The target was the bacterial sulfur carrier protein ThiS.

Target sequence: MIRVVINGEEQSLERPLTVAEYVASLPVNRRWVAVARNGEVVPRHRWHEILIEEGDVVEVVRMVGGGAPRDGTMVVESRGPDQPTGGERV

Starting nanobody, numbered sequentially along the chain: QVQLQESGGGLVQPGGSLRLSCAASGSTSGIYIMGWYRQDPGKGRELVALILGSGRALYAGSVKGRFTISRDNAKNTVYLEMSSLKPEDTAVYYCNAQASLPGGPDEEFWGQGTQVTVSS

Here is the predicted structure of the unmutated complex.
Amino acid sequence: MIRVVINGEEQSLERPLTVAEYVASLPVNRRWVAVARNGEVVPRHRWHEILIEEGDVVEVVRMVGGGAPRDGTMVVESRGPDQPTGGERV
Amino acid sequence: QVQLQESGGGLVQPGGSLRLSCAASGSTSGIYIMGWYRQDPGKGRELVALILGSGRALYAGSVKGRFTISRDNAKNTVYLEMSSLKPEDTAVYYCNAQASLPGGPDEEFWGQGTQVTVSS
């Protein structure tokens, strides 16, 4: 069991997790988040190698369109055709 | 709509300092993150620093300890104080803002960029 602070809130994890494992447990699209550990952004390509450990302060930040990694190609299909948007509400 | 106006770029010697500013205007009440990205010639944009609505600052490892991001909420302005500059910090620096919309998707806004050149 480790004690961590995530987005300003103290939490307990059963064991150290990689950033990738932790993000996978969240209801977020991993292409749209940035993660920082102890004030340092963890690049997406290092998510599988960087552990969240005892005493870490972690920020998981929802980013639009270009989160942590910049790729020259966005996943345009992530919004899909005919998405429920404000245009259909009355 | 959010408009972002960067300023403060320029030419500086290695080891020098520079301060970038990014003023946000327009529909700014939904902004929850502002930050700085940079783009080297021939590469994609790289995150440099973010400042969260809480005031917490996050940095890329390559700049942590040398750069400081701060925010003046009264002016809707974010600053990037860059010190101990290196030639590898040479890039176009872009301000970025993320805004939350009630019941809709979040939006992202970019400035036009400001050139920082670190060379003798």

All structures and binding effects described here were computed, not measured.

## Variant 1

Asp106Leu and Glu107Val replaced two acidic CDR3 residues that grazed the target's Val64. The predicted outcome was a large loss of affinity, and both edits were dropped. No reliable pose emerged, and such faint original contacts did not explain why.

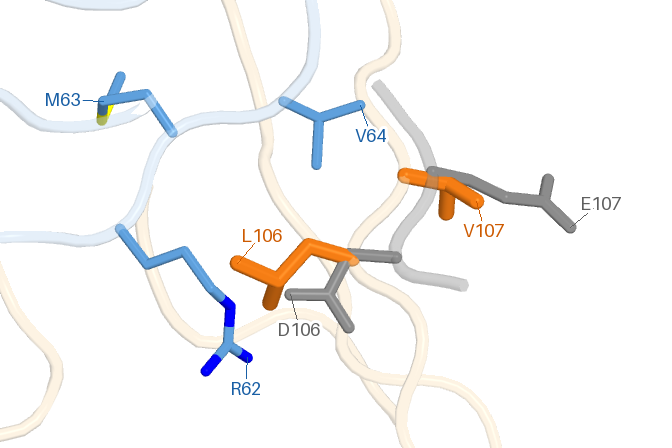
Asp106Leu and Glu107Val near target Arg62, Met63 and Val64, with old side chains gray, new ones orange and target residues blue. These views use one predicted model apiece and draw its polar contacts as dashes; the description keeps to bonds found in a majority of the models.

## Variant 2

Leu58Gln changed a CDR2 residue resting on the target's Ala36 and Glu59. Gln98Met changed a CDR3 residue that lay against target Met63 and Val64 and hydrogen-bonded to the latter's backbone. Modeling suggested that the pair greatly loosened binding, and it was discarded. No dependable complex formed. Glutamine is more polar than leucine, and methionine cannot reproduce an amide's hydrogen bonding, so either edit could have been responsible.

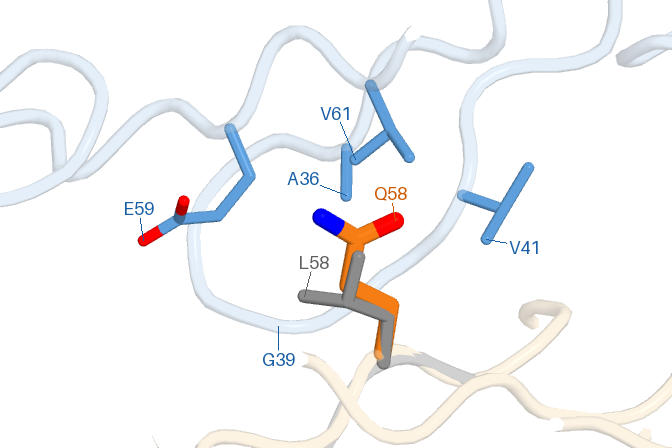
Leu58Gln near target Ala36, Gly39, Val41, Glu59 and Val61.

## Variant 3

Leu50Phe enlarged a CDR2 contact with the target's Met63, while Asp106Pro altered a residue at the edge of target Val64. With these edits, much looser binding was expected, and neither was kept. The binder could not be placed reliably, perhaps because the ring crowded the interface or proline constrained CDR3.

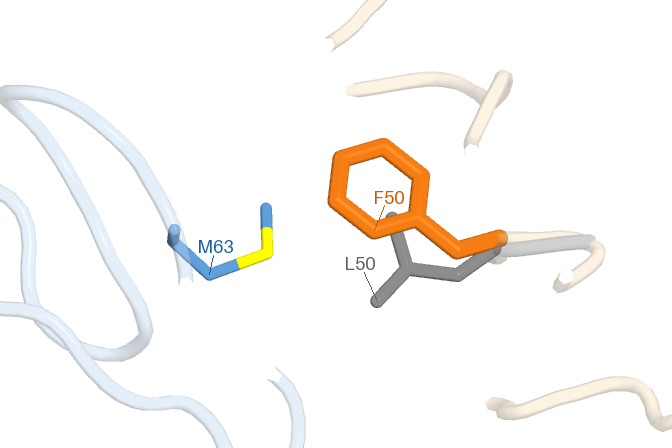
Leu50Phe beside target Met63.

## Variant 4

Ser100Glu and Gly103Pro changed CDR3 residues with no consistent target contact. The pair was predicted to make a far poorer binder than the best design so far, still the starting nanobody, and was rejected. No credible pose remained. Contacts offered no explanation, although replacing glycine with proline may have distorted the loop.

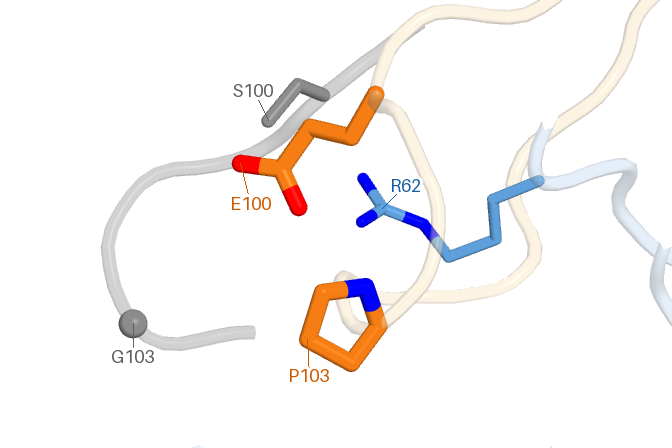
Ser100Glu and Gly103Pro near target Arg62.

## Variant 5

Glu107Ala and Glu108Leu removed two CDR3 charges beside the target's Val64, which the first brushed and the second leaned on. Introducing them raised predicted affinity, making this the best design so far. The pose shifted, with Ala107 and Leu108 retaining those respective contacts. Nonpolar side chains plausibly suited the valine better than carboxylates, which are costly to remove from water.

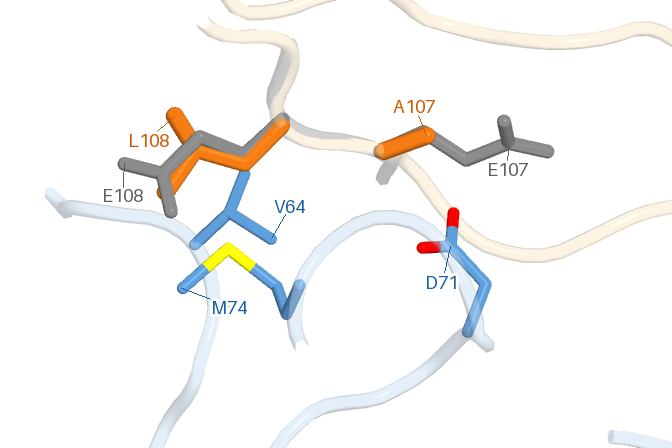
Glu108Leu and Glu107Ala near target Val64, Asp71 and Met74.

## Variant 6

Asp106Asn neutralized a residue now skimming the target's Val64 and Arg70, and Leu108Tyr enlarged a contact with that valine. The predicted outcome was a loss of affinity, so neither edit was retained. In a shifted pose, Tyr108 still met Val64 and Asn106 only grazed target Arg62. The binder's Tyr37 reached target Gly67, but its Gln98 lost both packing and hydrogen bonding to Val64, and its Lys64 left target Gly39. The larger ring may have displaced the binder.

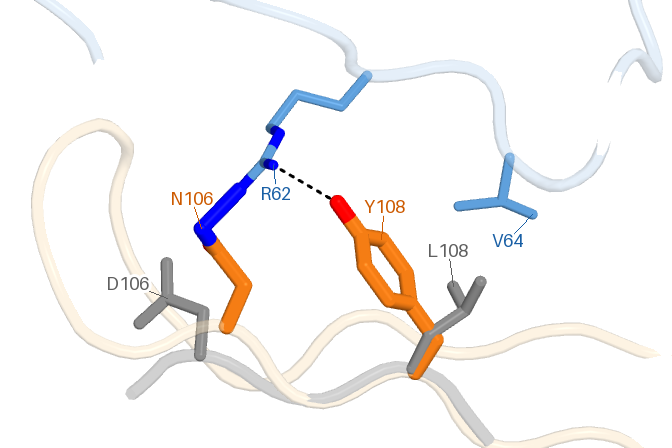
Leu108Tyr and Asp106Asn near target Arg62 and Val64.

## Variant 7

Arg56His replaced a CDR2 residue salt-bridged to the target's Glu59, and Gln98Lys replaced the amide bonded to the backbone of target Val64. The model indicated much looser binding than for the best design so far, and both edits were dropped. No trustworthy pose was found. Mostly neutral histidine would weaken the salt bridge, while lysine would put a charge against nonpolar side chains.

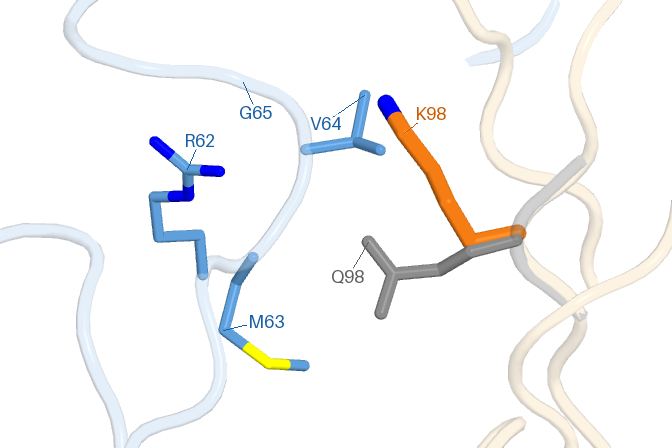
Gln98Lys near target Arg62, Met63, Val64 and Gly65.

## Variant 8

Ala107Pro and Leu108Glu changed the CDR3 residues that respectively brushed and rested on the target's Val64. Together they were expected to weaken binding sharply, and they were discarded. The complex had no reliable pose. Because this sequence differed from the starting nanobody only by Pro107, the proline probably contributed, perhaps by restricting the backbone.

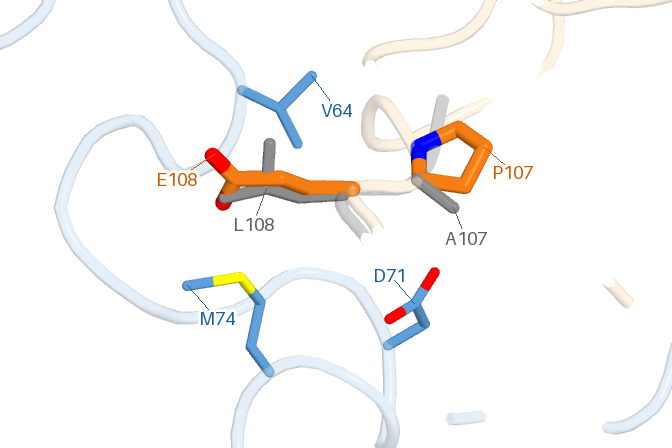
Leu108Glu and Ala107Pro near target Val64, Asp71 and Met74.

## Variant 9

Ile33Leu reshaped a CDR1 residue just reaching the target's Val61, and Leu58Phe put a ring where leucine lay on target Ala36 and Glu59. The edits were predicted to leave a much poorer binder, and the variant was set aside. No convincing complex emerged. Phenylalanine, the larger change, may have been too bulky for that spot.

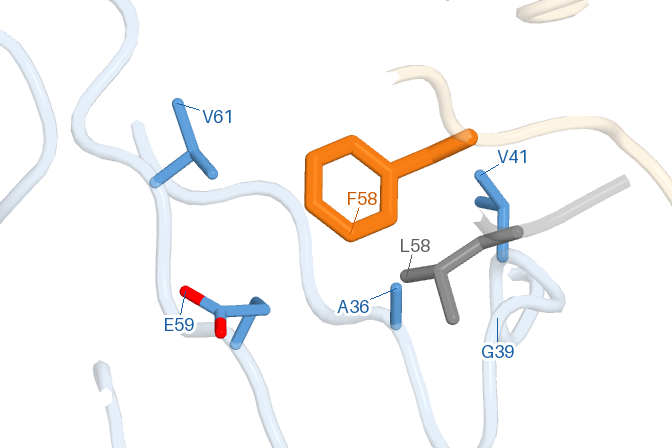
Leu58Phe near target Ala36, Gly39, Val41, Glu59 and Val61.

## Variant 10

Leu58Val shortened the side chain on the target's Ala36 and Glu59. Tyr59Leu changed its CDR2 neighbor, whose backbone hydrogen-bonded to those of target Gly39 and Val41. Introducing both greatly lowered predicted affinity, and neither was kept. The pose became uncertain. Backbone bonds need no particular side chain, but these replacements may have disturbed the packing that aligned them.

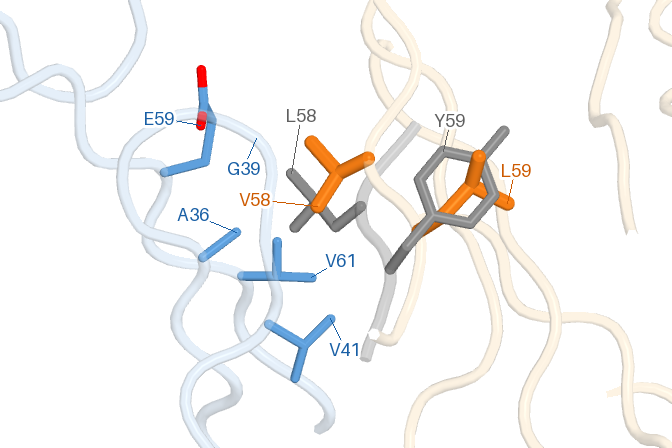
Leu58Val and Tyr59Leu near target Ala36, Gly39, Val41, Glu59 and Val61.

## Variant 11

Ile33Leu again altered the light contact with the target's Val61, now alongside Arg56Lys at the salt bridge to target Glu59. The predicted outcome was a gain of affinity, and this became the best design so far. Lys56 preserved the bridge, while Leu33 settled against target Val61 and Met63. As the pose shifted, the binder's Leu58 reached target Gly39 and its Gln98 bonded to the backbone of target Arg62. Fuller nonpolar packing probably helped, though the edits were not separated. Leu33's acceptance here also pointed to Phe58 as the problem in variant 9.

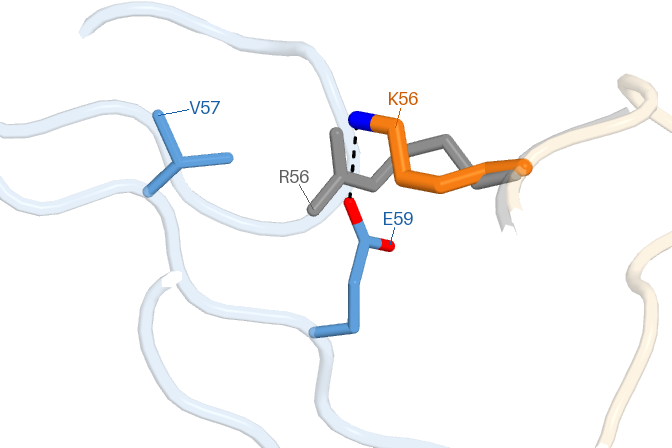
Arg56Lys near target Val57 and Glu59.

## Variant 12

Gly53Ala changed a CDR2 residue with no stable target contact, and Pro105Arg changed a CDR3 residue skimming the target's Val76. The modeled complex suggested tighter binding, so both entered the best design so far. Ala53 remained uninvolved, and Arg105 only brushed target Val76, Glu77 and Ser78. In the shifted pose, however, the binder's Asp106 gained packing on target Val64, a backbone hydrogen bond with target Glu77 and a salt bridge to target Arg79. Removing proline may have freed the loop to make these contacts, although Ala53 could also have contributed.

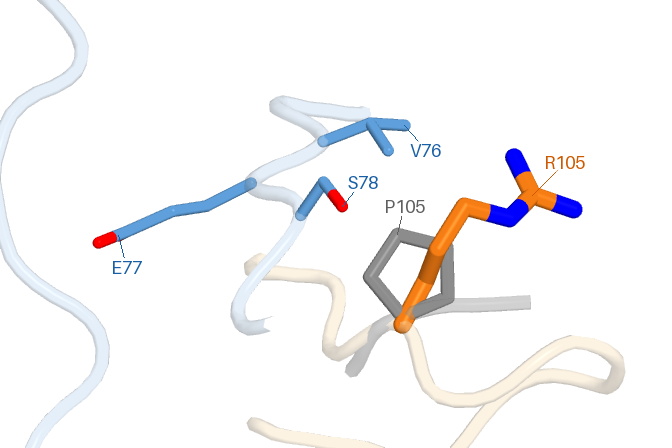
Pro105Arg near target Val76, Glu77 and Ser78.

## Variant 13

Leu52Pro replaced a CDR2 contact with the target's Val61, and Tyr59Val changed the residue paired through its backbone with target Gly39 and Val41. Far looser binding was expected, and the edits were rejected. No dependable pose survived. Proline may have deformed CDR2, or losing tyrosine may have unsettled the pairing, as suspected in variant 10.

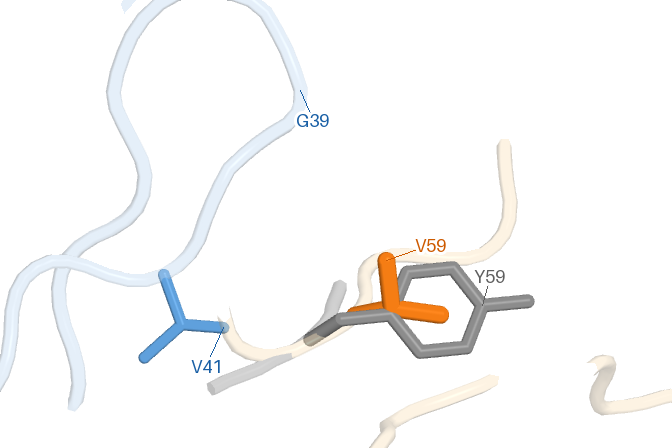
Tyr59Val beside target Gly39 and Val41.

## Variant 14

Leu58Met changed the leucine on the target's Ala36, Gly39 and Glu59. Leu108Met changed the one on target Val64, by now also backbone-bonded to target Val75. The pair was predicted to make a far poorer binder than the best design so far and was dropped. The pose moved, with Met58 trading Gly39 for target Val61 and Met108 keeping only Val64. The binder also lost hydrogen bonds from Gln98 to target Arg62 and Asp106 to target Glu77, plus Phe109's contact with target Met74. Shape apparently mattered beyond hydrophobicity at one or both positions.

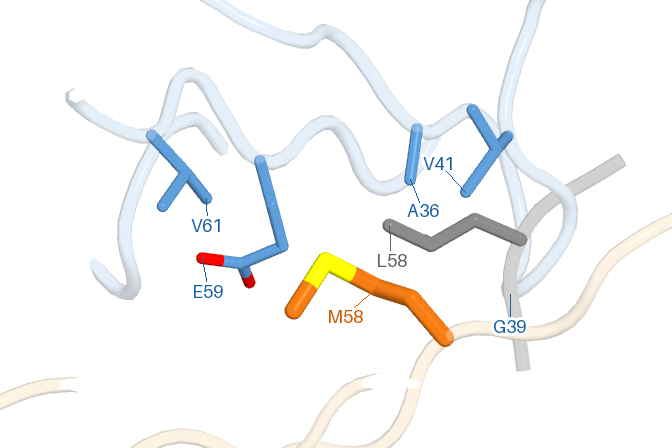
Leu58Met near target Ala36, Gly39, Val41, Glu59 and Val61.

## Variant 15

Gly104Asn altered a CDR3 residue grazing the target's Arg79. Asp106Glu lengthened the acid that bridged target Arg62 and Arg79, lay against target Val64 and bonded to target Glu77's backbone. Introducing them left predicted affinity about unchanged, and they were not adopted. In a shifted pose, Asn104 made no lasting contact and Glu106 kept only Arg62 and Val64. The preserved charge may have sufficed, suggesting that the Arg79 and Glu77 contacts were dispensable here.

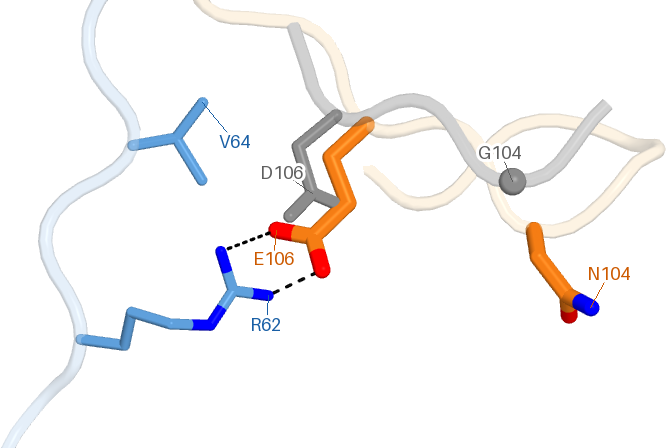
Asp106Glu and Gly104Asn near target Arg62 and Val64.

## Variant 16

Tyr32His changed a CDR1 residue lightly touching the target's Arg62 and Val64. Gln98Arg replaced the amide that bonded to both their backbones and lay against target Met63 and Val64. The predicted outcome was a large loss of affinity, and neither edit was kept. No credible pose was obtained. Arginine probably fitted poorly, being longer than glutamine and positively charged beside target Arg62.

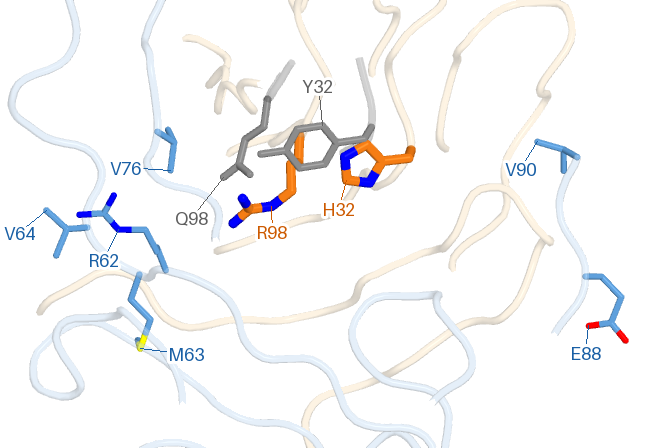
Gln98Arg and Tyr32His near target Arg62, Met63, Val64, Val76, Glu88 and Val90.

## Variant 17

Leu58Gly removed the side chain covering the target's Ala36, Gly39 and Glu59, while Leu108Ile moved a branch point beside target Val64 and Val75. Modeling suggested that the pair greatly loosened binding, and it was discarded. The binder had no reliable placement. Glycine probably left a gap, and isoleucine may have fitted less well than leucine.

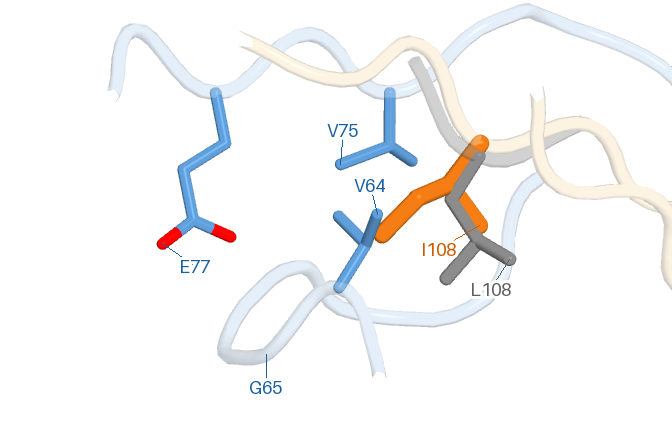
Leu108Ile near target Val64, Gly65, Val75 and Glu77.

## Variant 18

Ala107Glu and Leu108Glu restored the original CDR3 acids. Ala107 had skimmed the target's Val64 and Met74 through Val76, while Leu108 engaged target Val64 and Val75. Looser binding was expected, so the best design so far stood. The pose shifted, leaving Glu107 without stable contact and Glu108 only grazing target Val64 and Gly65. The binder's Gln98 lost its bond to target Arg62, and its Asp106 lost those to target Glu77 and Arg79. As in variant 5, this nonpolar surface appeared to disfavor the paired acids.

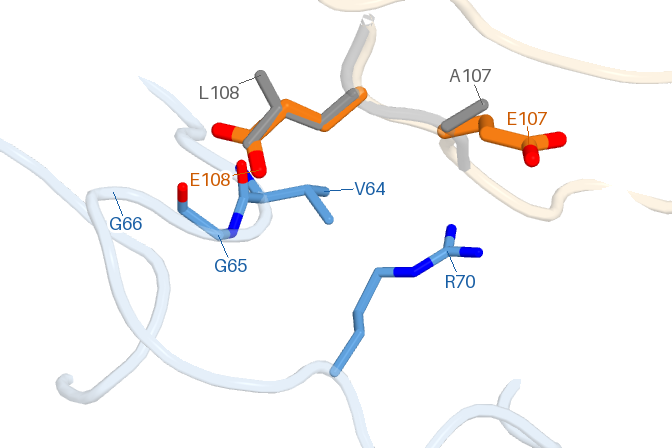
Leu108Glu and Ala107Glu near target Val64, Gly65, Gly66 and Arg70.

## Variant 19

Leu33Phe enlarged the CDR1 residue on the target's Val61 and Met63, and Phe109Trp enlarged the CDR3 residue on target Met74. The edits were predicted to leave a poorer binder and were not retained. Both rings kept those partners. The binder's Tyr37 gained target Met63, and its Leu50 replaced its Leu52 against target Val61. Extra bulk may have strained the packing, but the contacts did not clearly explain the loss.

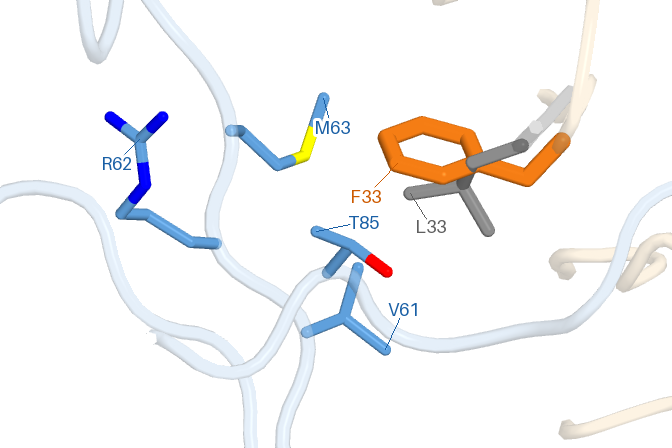
Leu33Phe near target Val61, Arg62, Met63 and Thr85.

## Final design

Variant 12 was the overall best, carrying Ile33Leu, Gly53Ala, Arg56Lys, Pro105Arg, Glu107Ala and Glu108Leu. It was predicted to bind far better than the starting nanobody, with moderate confidence in its interface.

Final sequence: QVQLQESGGGLVQPGGSLRLSCAASGSTSGIYLMGWYRQDPGKGRELVALILASGKALYAGSVKGRFTISRDNAKNTVYLEMSSLKPEDTAVYYCNAQASLPGGRDALFWGQGTQVTVSS

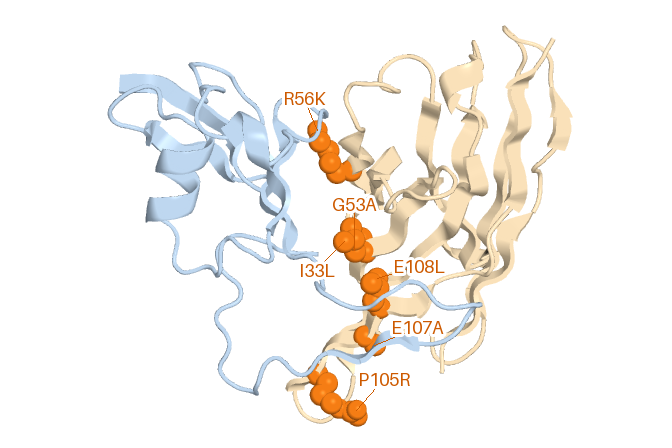
The final complex, with the target pale blue, the binder pale orange and side chains differing from the start as orange spheres.

Because edits came in pairs, single-position preferences remained inferences. The predictions favored medium-sized nonpolar side chains: binder Leu33, Leu50 and Leu52 over target Val61 and Met63, Leu58 on target Ala36, Gly39 and Glu59, and Leu108 on target Val64 beside a small Ala107. Every variant replacing Leu58 or Leu108 fared worse, even with similar side chains. Binder Phe109 covered target Met74, while framework Arg45, Leu47 and Lys64 met target Pro69, Val41 and Asn38 through Glu40, respectively.

Among polar contacts, the predictions favored keeping binder Gln98 against the backbones of target Arg62 and Val64, and binder Tyr59 paired with target Gly39 and Val41. They also favored a positive residue at binder position 56 facing target Glu59, and an acid at 106 facing target Arg62. They disfavored paired acids at 107 and 108, larger rings at established packing sites, and new prolines in CDR2 or CDR3.